# Designing a minibinder for a periplasmic heavy metal sensor

The target is a periplasmic heavy metal sensor from Acidithiobacillaceae.

Target sequence: MRKTLFSLFTLSALALAPMASMAADMPPPDHAPMQRPMHGGPRAEWMKNAPVPMLMPIVWRHAIELKLTPQQESQLETWRKDQKAQWETKRQTMESHNHALQTALLRGETGSALKPLEDAVLADHQAMLQRGIAQVDFVHKLLNAEQWQKVTAIYAKMEKGPKWGGWHKP

Starting binder: MRRRRMSPEEFDKKMDEIFELYEELLKLFKESSPGMSPEEKAMALAFIYHVIRYKLWPLFFFLTDDDD

In silico complex, binder last:
């Protein structure tokens, strides 16, 4: 049996608009040998290519440096608990949609019978993108201008960093 | 009231595991991609990105595992 990338080829029904946008933001893999050893590890490379920055870990890890107020910390904890409470059901639903499309394809189904299954998988990917954008919006509204500037500066530094550990370091 | 949190070391270890997976998926893509059309390459790369984002989501939004 072929490795994980075989599964990637069987998901041919992904909506092109969100995927094309994400693909346009990702550089193609380079076959050339490891060039410019100044590149960071895989985290930094992923951060450079991610269309939506994940800021929440920075806010949480640097809460003392950011001088978050008790009110801000309470809002952050409420947000986190809401996300955690929703995640397991959302995860199970997404896995069910993936499996249903896979099962239909392995049975030889084609054409219009696949369309609803394709649409469900694509809607899941769009929803994940939208949740990431909402996370950025939540952080932006939670923080004052000085705190926000610190978070974006930390993100930019981690994007250029060579190693792990930046999520909890200044 | 104290909050339960994943230690910085535990968080970094989980992050390292996910980005090691990303690196492995990119290597497999490079091995498989010479036979792909440009559209297939773009779709495979977008899928790899979504797999990693899917695995990062709980770590980026749930910095502790001890609620409930």
């Amino acid at each position: 049996m072929r490795k994980t990338l075989f599964s990637l080829f069987t998901l041919s029904a992904l909506a092109l608009a969100p995927m094309a946008s994400m693909a346009a933001d990702m550089p193609p893999p380079d076959h050339a040998p490891m060039q410019r050893p100044m590149h960071g590890g895989p985290r930094a490379e992923w951060m450079k290519n991610a269309p939506v920055p994940m800021l929440m870990p920075i806010v949480w890890r640097h809460a003392i440096e950011l001088k978050l107020t008790p009110q801000q910390e309470s809002q952050l904890e409420t947000w986190r608990k809401d996300q955690k409470a929703q995640w397991e059901t959302k995860r199970q639903t997404m896995e069910s949609h993936n499996h249903a499309l896979q099962t239909a394809l392995l049975r030889g189904e084609t054409g219009s019978a696949l369309k609803p299954l394709e649409d469900a998988v694509l809607a899941d990917h769009q929803a994940m993108l939208q949740r990431g954008i909402a996370q950025v919006d939540f952080v932006h509204k939670l923080l004052n201008a000085e705190q926000w500037q610190k978070v974006t500066a930390i993100y930019a530094k981690m994007e250029k960093g060579p190693k792990w550990g930046g999520w909890h370091k200044p | 009231m104290r909050r339960r949190r994943m230690s910085p070391e535990e968080f970094d270890k989980k992050m390292d595991e996910i980005f090691e997976l990303y690196e492995e998926l990119l290597k497999l893509f490079k091995e498989s991609s010479p036979g792909m059309s440009p559209e297939e390459k773009a779709m495979a790369l977008a899928f790899i990105y979504h797999v990693i984002r899917y695995k990062l989501w709980p770590l980026f939004f749930f910095l502790t595992d001890d609620d409930d």

All structures and binding changes here are computed predictions, not measurements.

## The binder's two helices

Trial 1 makes F19E in helix 1 and D67Q in the tail. The starting design, our baseline, has no reliable pose, so neither old residue has known contacts. What happens to binding?

Prediction: Binding decreases. The variant cannot be placed reliably either, so contacts offer no explanation. Both edits are dropped.

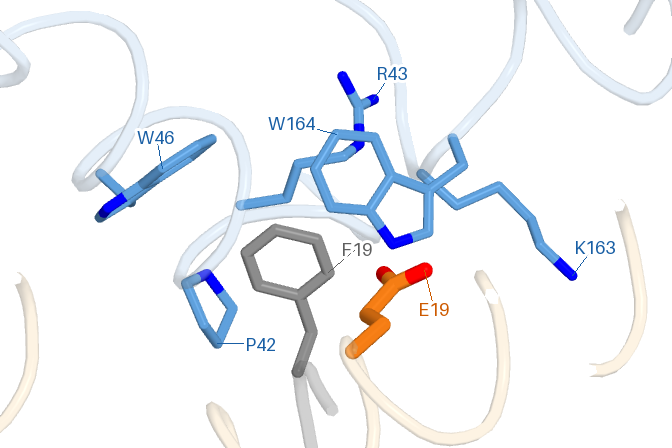
F19E near the target's Pro42, Arg43 and Trp46, with the old side chain gray, the new one orange and target residues blue. The close-ups each come from a single predicted structure, whose polar contacts are dashed; the discussion ignores those that don't recur across predictions.

Trial 2 makes Y49I in helix 2, where the tyrosine's partners are also unknown. What is the expected outcome?

Prediction: Probably unchanged binding. The pose remains uncertain, and Tyr49 stays.

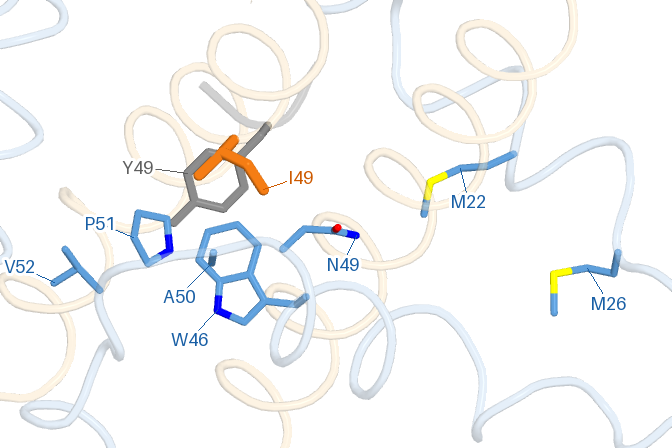
Y49I near the target's Trp46, Asn49 and Ala50.

Trial 3 combines R3K in the opening loop with F19K and F29M in helix 1, again without known contacts. Does the modelled complex tighten or loosen?

Prediction: It loosens, and there is still no trustworthy pose. Both designs with a charge at binder position 19 have fared worse, though neither isolates that edit. The baseline stands.

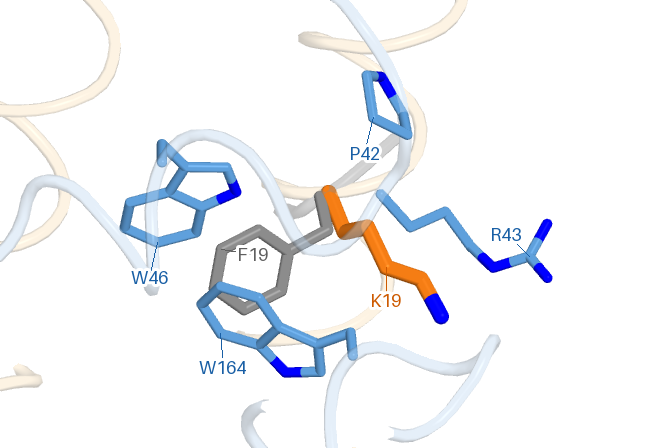
F19K near the target's Pro42, Arg43 and Trp46.

## The far end of helix 2

Trial 4 replaces three aromatic residues, none yet reliably placed, with Y54M, F60W and F61L. Does this cost any binding?

Prediction: No, it gains binding, and a credible pose appears. The binder's Met54 rests against the target's Trp87, Met94 and Met128, and its Trp60 against Met56, Pro57, Trp79 and Arg80. Its Leu61 meets the target's Gln83, Lys84 and Trp87, with a backbone hydrogen bond to Arg80. The new shapes probably fit this largely nonpolar surface better, though the credit is shared. All three enter the baseline.

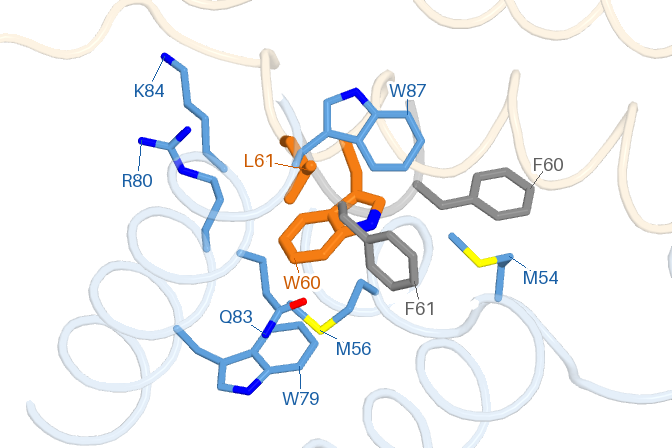
F60W and F61L among the target's Met56, Trp79, Arg80 and Trp87.

Trial 5 makes F62N, replacing a ring that lies against the target's Lys84 and Trp87. Does binding improve?

Prediction: Yes. The binder's Asn62 hydrogen-bonds to the target's Lys84, suggesting that a small polar group suits this spot. The pose also shifts, bringing the binder's Leu56 onto the target's Met54, so some of the gain may be indirect. Asn62 is carried forward.

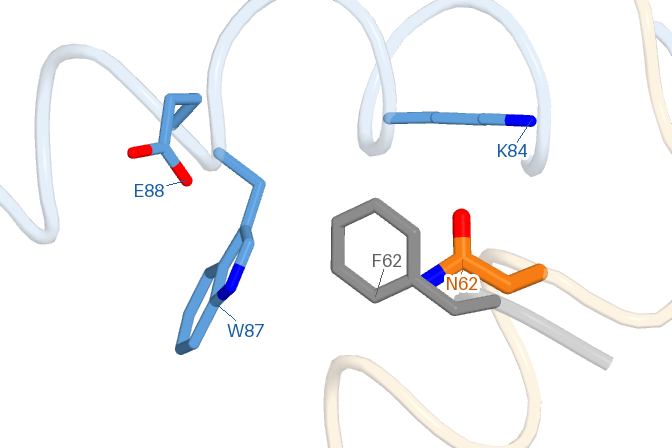
F62N beside the target's Lys84 and Trp87.

## The middle of helix 2, its neighbour and the tail

Trial 6 pairs M15Q with R53W. The binder's Met15 grazes the target's Trp167, while its Arg53 lies on Met128 and hydrogen-bonds to the backbone of His125. What becomes of binding?

Prediction: Binding decreases. Gln15 only brushes the target's Arg43. Trp53 gives up the hydrogen bond and spreads across the target's Trp46, Val52, Met54, Met128 and Gly132. The binder shifts, and its Asp16 loses a salt bridge to the target's Arg43. The bulky ring may displace it, but either edit could be responsible. Neither is kept.

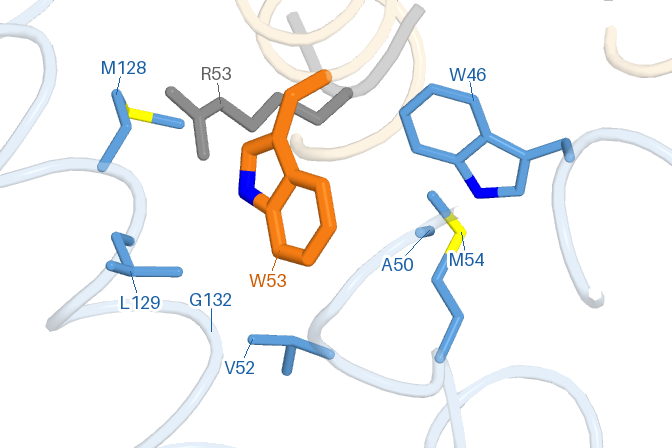
R53W among the target's Trp46, Met54, Met128 and Gly132.

Trial 7 combines M43Y, at a binder position with no steady contact, and R53Q, which replaces the same arginine. What outcome should we expect?

Prediction: Probably unchanged binding. Tyr43 reaches the target's Phe9, Ala13 and Leu16, while Gln53 rests on Met54. Gains and losses may cancel, or both edits may matter little. The baseline stays.

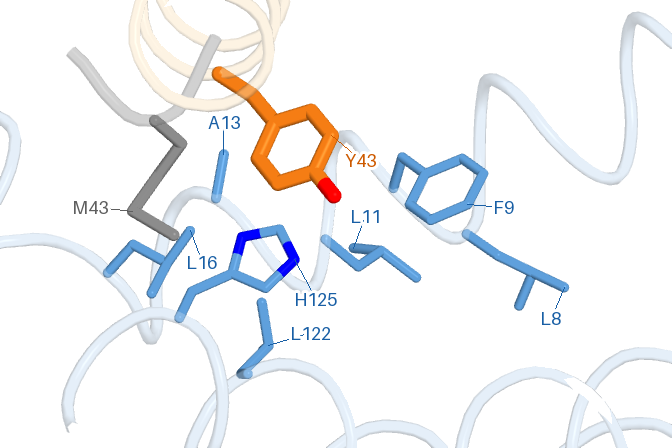
M43Y near the target's Phe9, Ala13 and Leu16.

Trial 8 makes D65N in the binder's tail, where the aspartate has no lasting partner. Does the modelled complex tighten or loosen?

Prediction: Neither; it holds about as well. Asn65 also finds no partner, so this charge seems unimportant, although the pose shifts and sheds some contacts elsewhere. The edit is set aside.

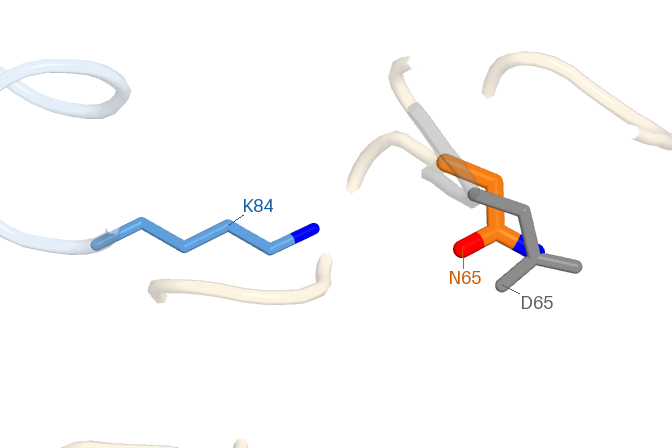
D65N near the target's Lys84.

Trial 9 returns to Y49I. The binder's Tyr49 now lies against the target's Trp46, Ala50 and Pro51 and hydrogen-bonds to the backbone of Val52. Does the edit cost any binding?

Prediction: No cost; binding roughly holds. Ile49 loses the hydrogen bond but packs against the target's Trp46, Asn49 and Ala50. Nonpolar contact may be enough here, perhaps helped by new packing elsewhere. Tyr49 remains.

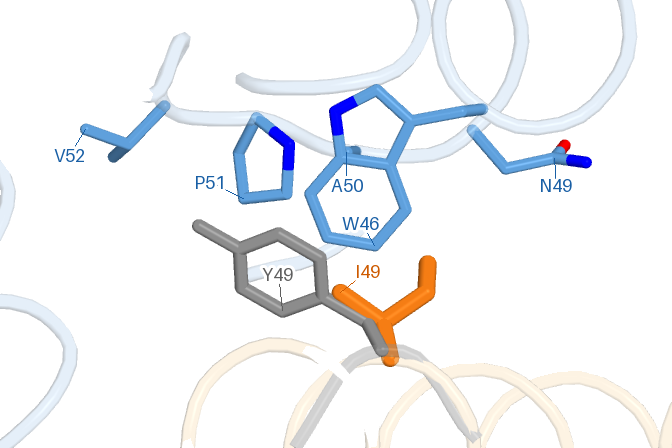
Y49I beside the target's Trp46, Asn49, Ala50 and Pro51.

## Along both helices

Trial 10 joins K30D in helix 1 with P58E in helix 2. The binder's Lys30 scarcely reaches the target's Glu45, and its Pro58 sits on Trp87. Does binding improve?

Prediction: Yes. Asp30 forms a salt bridge with the target's Arg36, and Glu58 hydrogen-bonds to Trp87 while still lying against it. In the shifted pose, the binder's Phe11 and Asp12 engage the target's Trp167. Better charge matching could help, as could removing a proline from a helix. Both edits join the baseline.

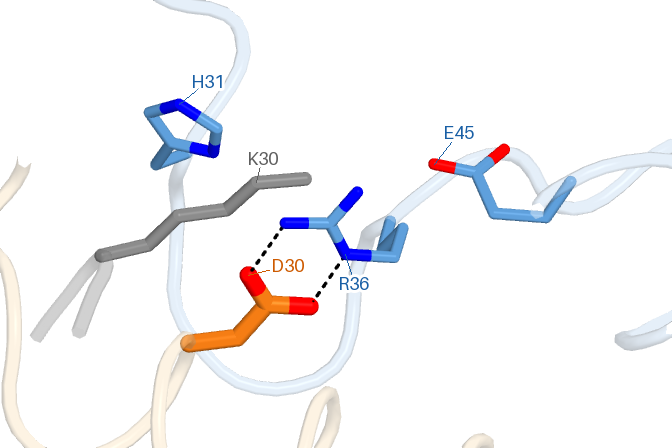
K30D near the target's Arg36 and Glu45.

Trial 11 introduces L21Y, L28I and N62D. Neither binder leucine has a steady contact, while Asn62 hydrogen-bonds to the target's Lys84. What happens to binding?

Prediction: Binding decreases. Tyr21 and Ile28 find no partners, and Asp62 forms a salt bridge with the target's Lys84. Meanwhile the binder shifts, and its Asp12 and Asp16 lose hydrogen bonds to the target's Trp167. Those losses may outweigh the new charge pair. All three edits are dropped.

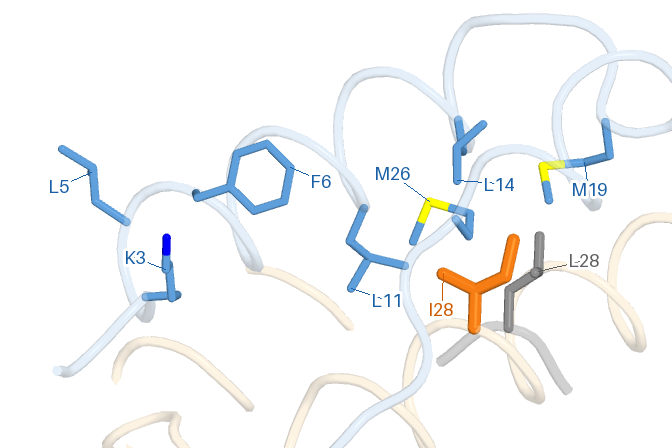
L28I near the target's Leu5, Phe6 and Leu11.

Trial 12 makes R53F alone. In this baseline, the binder's Arg53 lies along the target's Met54, Met128 and Leu129. What is the expected outcome?

Prediction: Probably diminished binding. Phe53 packs against the target's Trp46, Met54, Met128 and Gly132, but the pose moves and the binder's Asp12 loses Arg61 and Trp167. Taken with the tryptophan and glutamine variants, this suggests that position 53 accommodates a flexible polar chain better than a rigid ring. Arg53 stays.

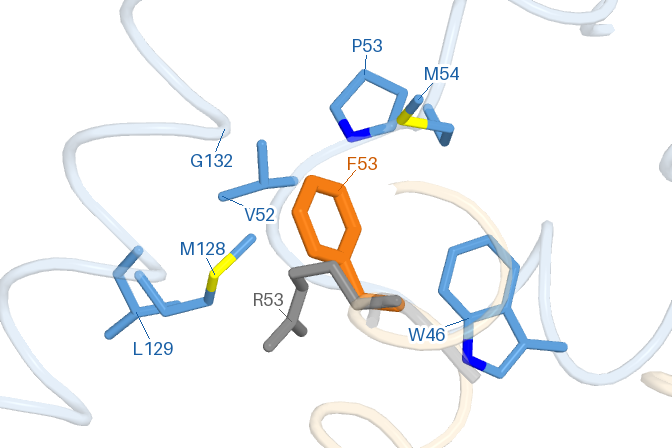
R53F among the target's Trp46, Met54, Met128 and Gly132.

Trial 13 combines M43Q and L63T. The binder's Met43 now touches the target's Met19, and its Leu63, just past helix 2, touches the target's Trp60. Does the modelled complex tighten or loosen?

Prediction: It tightens. Gln43 settles against the target's Ala17 and Met26. Thr63 keeps its contact with the target's Trp60, which the binder's Arg5 and Trp60 now also reach. Closer packing around that ring may contribute, but the contacts do not reveal which edit helps. Both are carried forward.

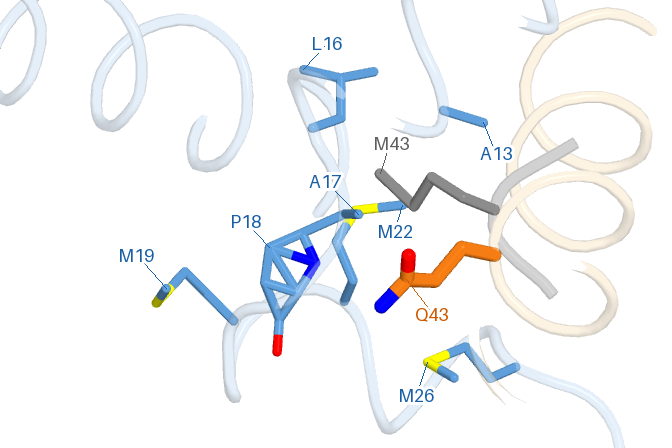
M43Q near the target's Ala17, Met19 and Met26.

## The face of helix 1 and the start of helix 2

Trial 14 makes F19S. The binder's Phe19 nestles among the target's Pro42, Arg43, Trp46 and Trp167. Does the edit cost any binding?

Prediction: Yes, binding is lost. Of those partners, Ser19 retains only Arg43, and the pose shifts. The site probably needs a large nonpolar side chain, which also fits the earlier glutamate and lysine results. Phe19 stays.

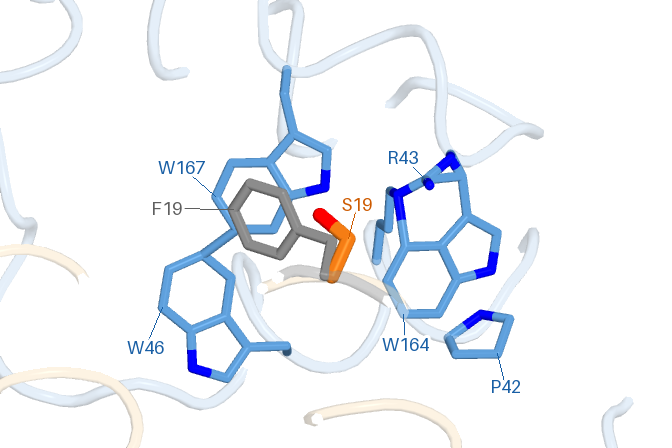
F19S among the target's Pro42, Arg43, Trp46 and Trp167.

Trial 15 pairs M15Q with Q43N. The binder's Met15 now packs against the target's Pro57 and Trp167, and its Gln43 against Ala17 and Met26. Does binding improve?

Prediction: No, it gets worse. Gln15 only skims the target's Arg43, Pro57 and Trp167, and Asn43 has no steady contact. The glutamine may be too polar, or the asparagine too short. Neither is adopted.

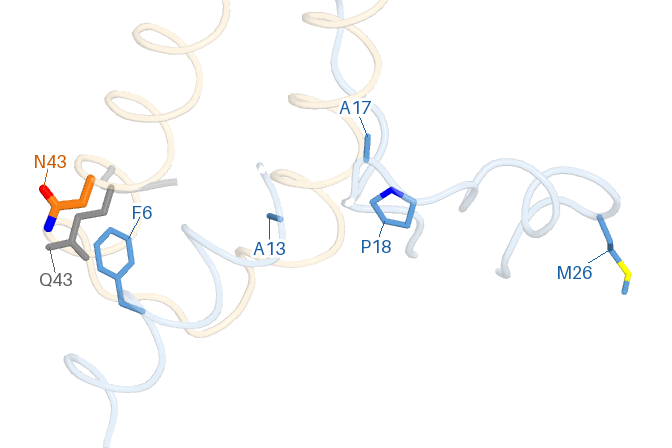
Q43N near the target's Ala17 and Met26.

Trial 16 introduces D12T, L26S and L28T. The binder's Asp12 forms a salt bridge with the target's Arg61 and hydrogen-bonds to Trp167 and His168. Its Leu26 rests on the target's Glu45, and its Leu28 on Arg2 and Phe6. What happens to binding?

Prediction: Binding decreases sharply. Thr12 stays against the target's Trp167 and His168, bonding to the backbone of Trp167, but loses Arg61. Ser26 and Thr28 have no steady contacts, and helix 2 loses packing around the target's His125, Met128 and Leu129. Removing a charge pair and nonpolar packing together probably explains the large drop. The edits are discarded.

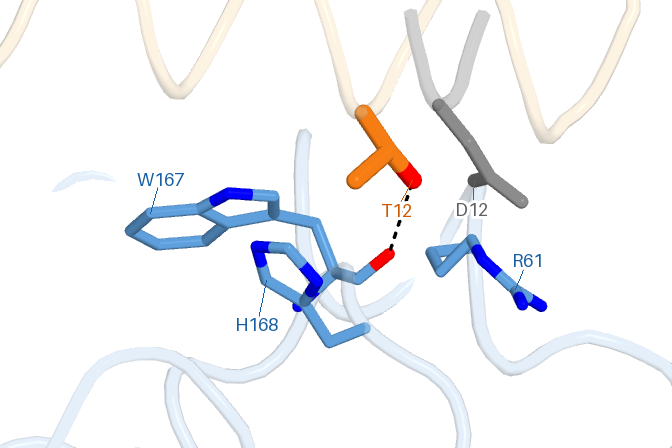
D12T beside the target's Arg61, Trp167 and His168.

## What the target wants

The best design is the baseline from trial 13, carrying Y54M, F60W, F61L, F62N, K30D, P58E, M43Q and L63T. It has a confident modelled interface and is predicted to bind far better than the start.

Final binder: MRRRRMSPEEFDKKMDEIFELYEELLKLFDESSPGMSPEEKAQALAFIYHVIRMKLWELWLNTTDDDD

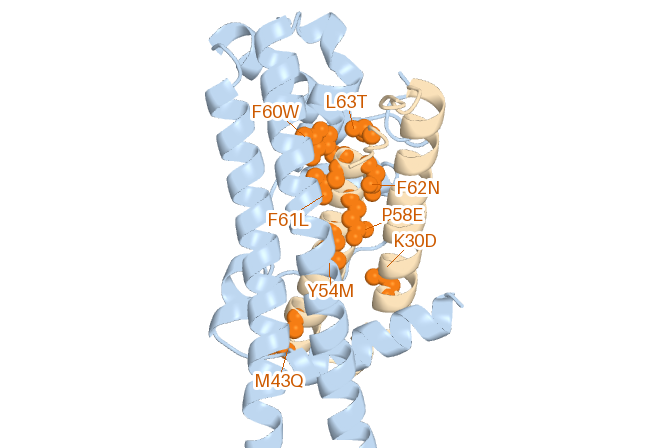
The final complex, with the target pale blue, the binder pale orange and side chains that differ from the start as orange spheres.

The predictions favor substantial nonpolar side chains on both binder helices. On helix 1, Phe19 fills the site by the target's Trp46 and Trp167, with Met15 alongside. On helix 2, Met54, Trp60, Leu61 and the untested Trp57 cover the surface around the target's Trp79, Trp87 and Met128. Position 49 accepts tyrosine or isoleucine.

Around that packing, they favor acidic binder residues facing target arginines: Asp12 with Arg61, Asp30 with Arg36 and Glu58 with Arg91. They also favor a neutral hydrogen-bonding Asn62 beside the target's Lys84, and Gln43 together with Thr63. Of these, only Asn62 was tested alone.

The clearest things to avoid are a small polar residue at binder position 19 and an aromatic ring at 53. Evidence from combined edits also counts against a charge at 19, glutamine at 15, and small polar replacements at 12, 26 and 28.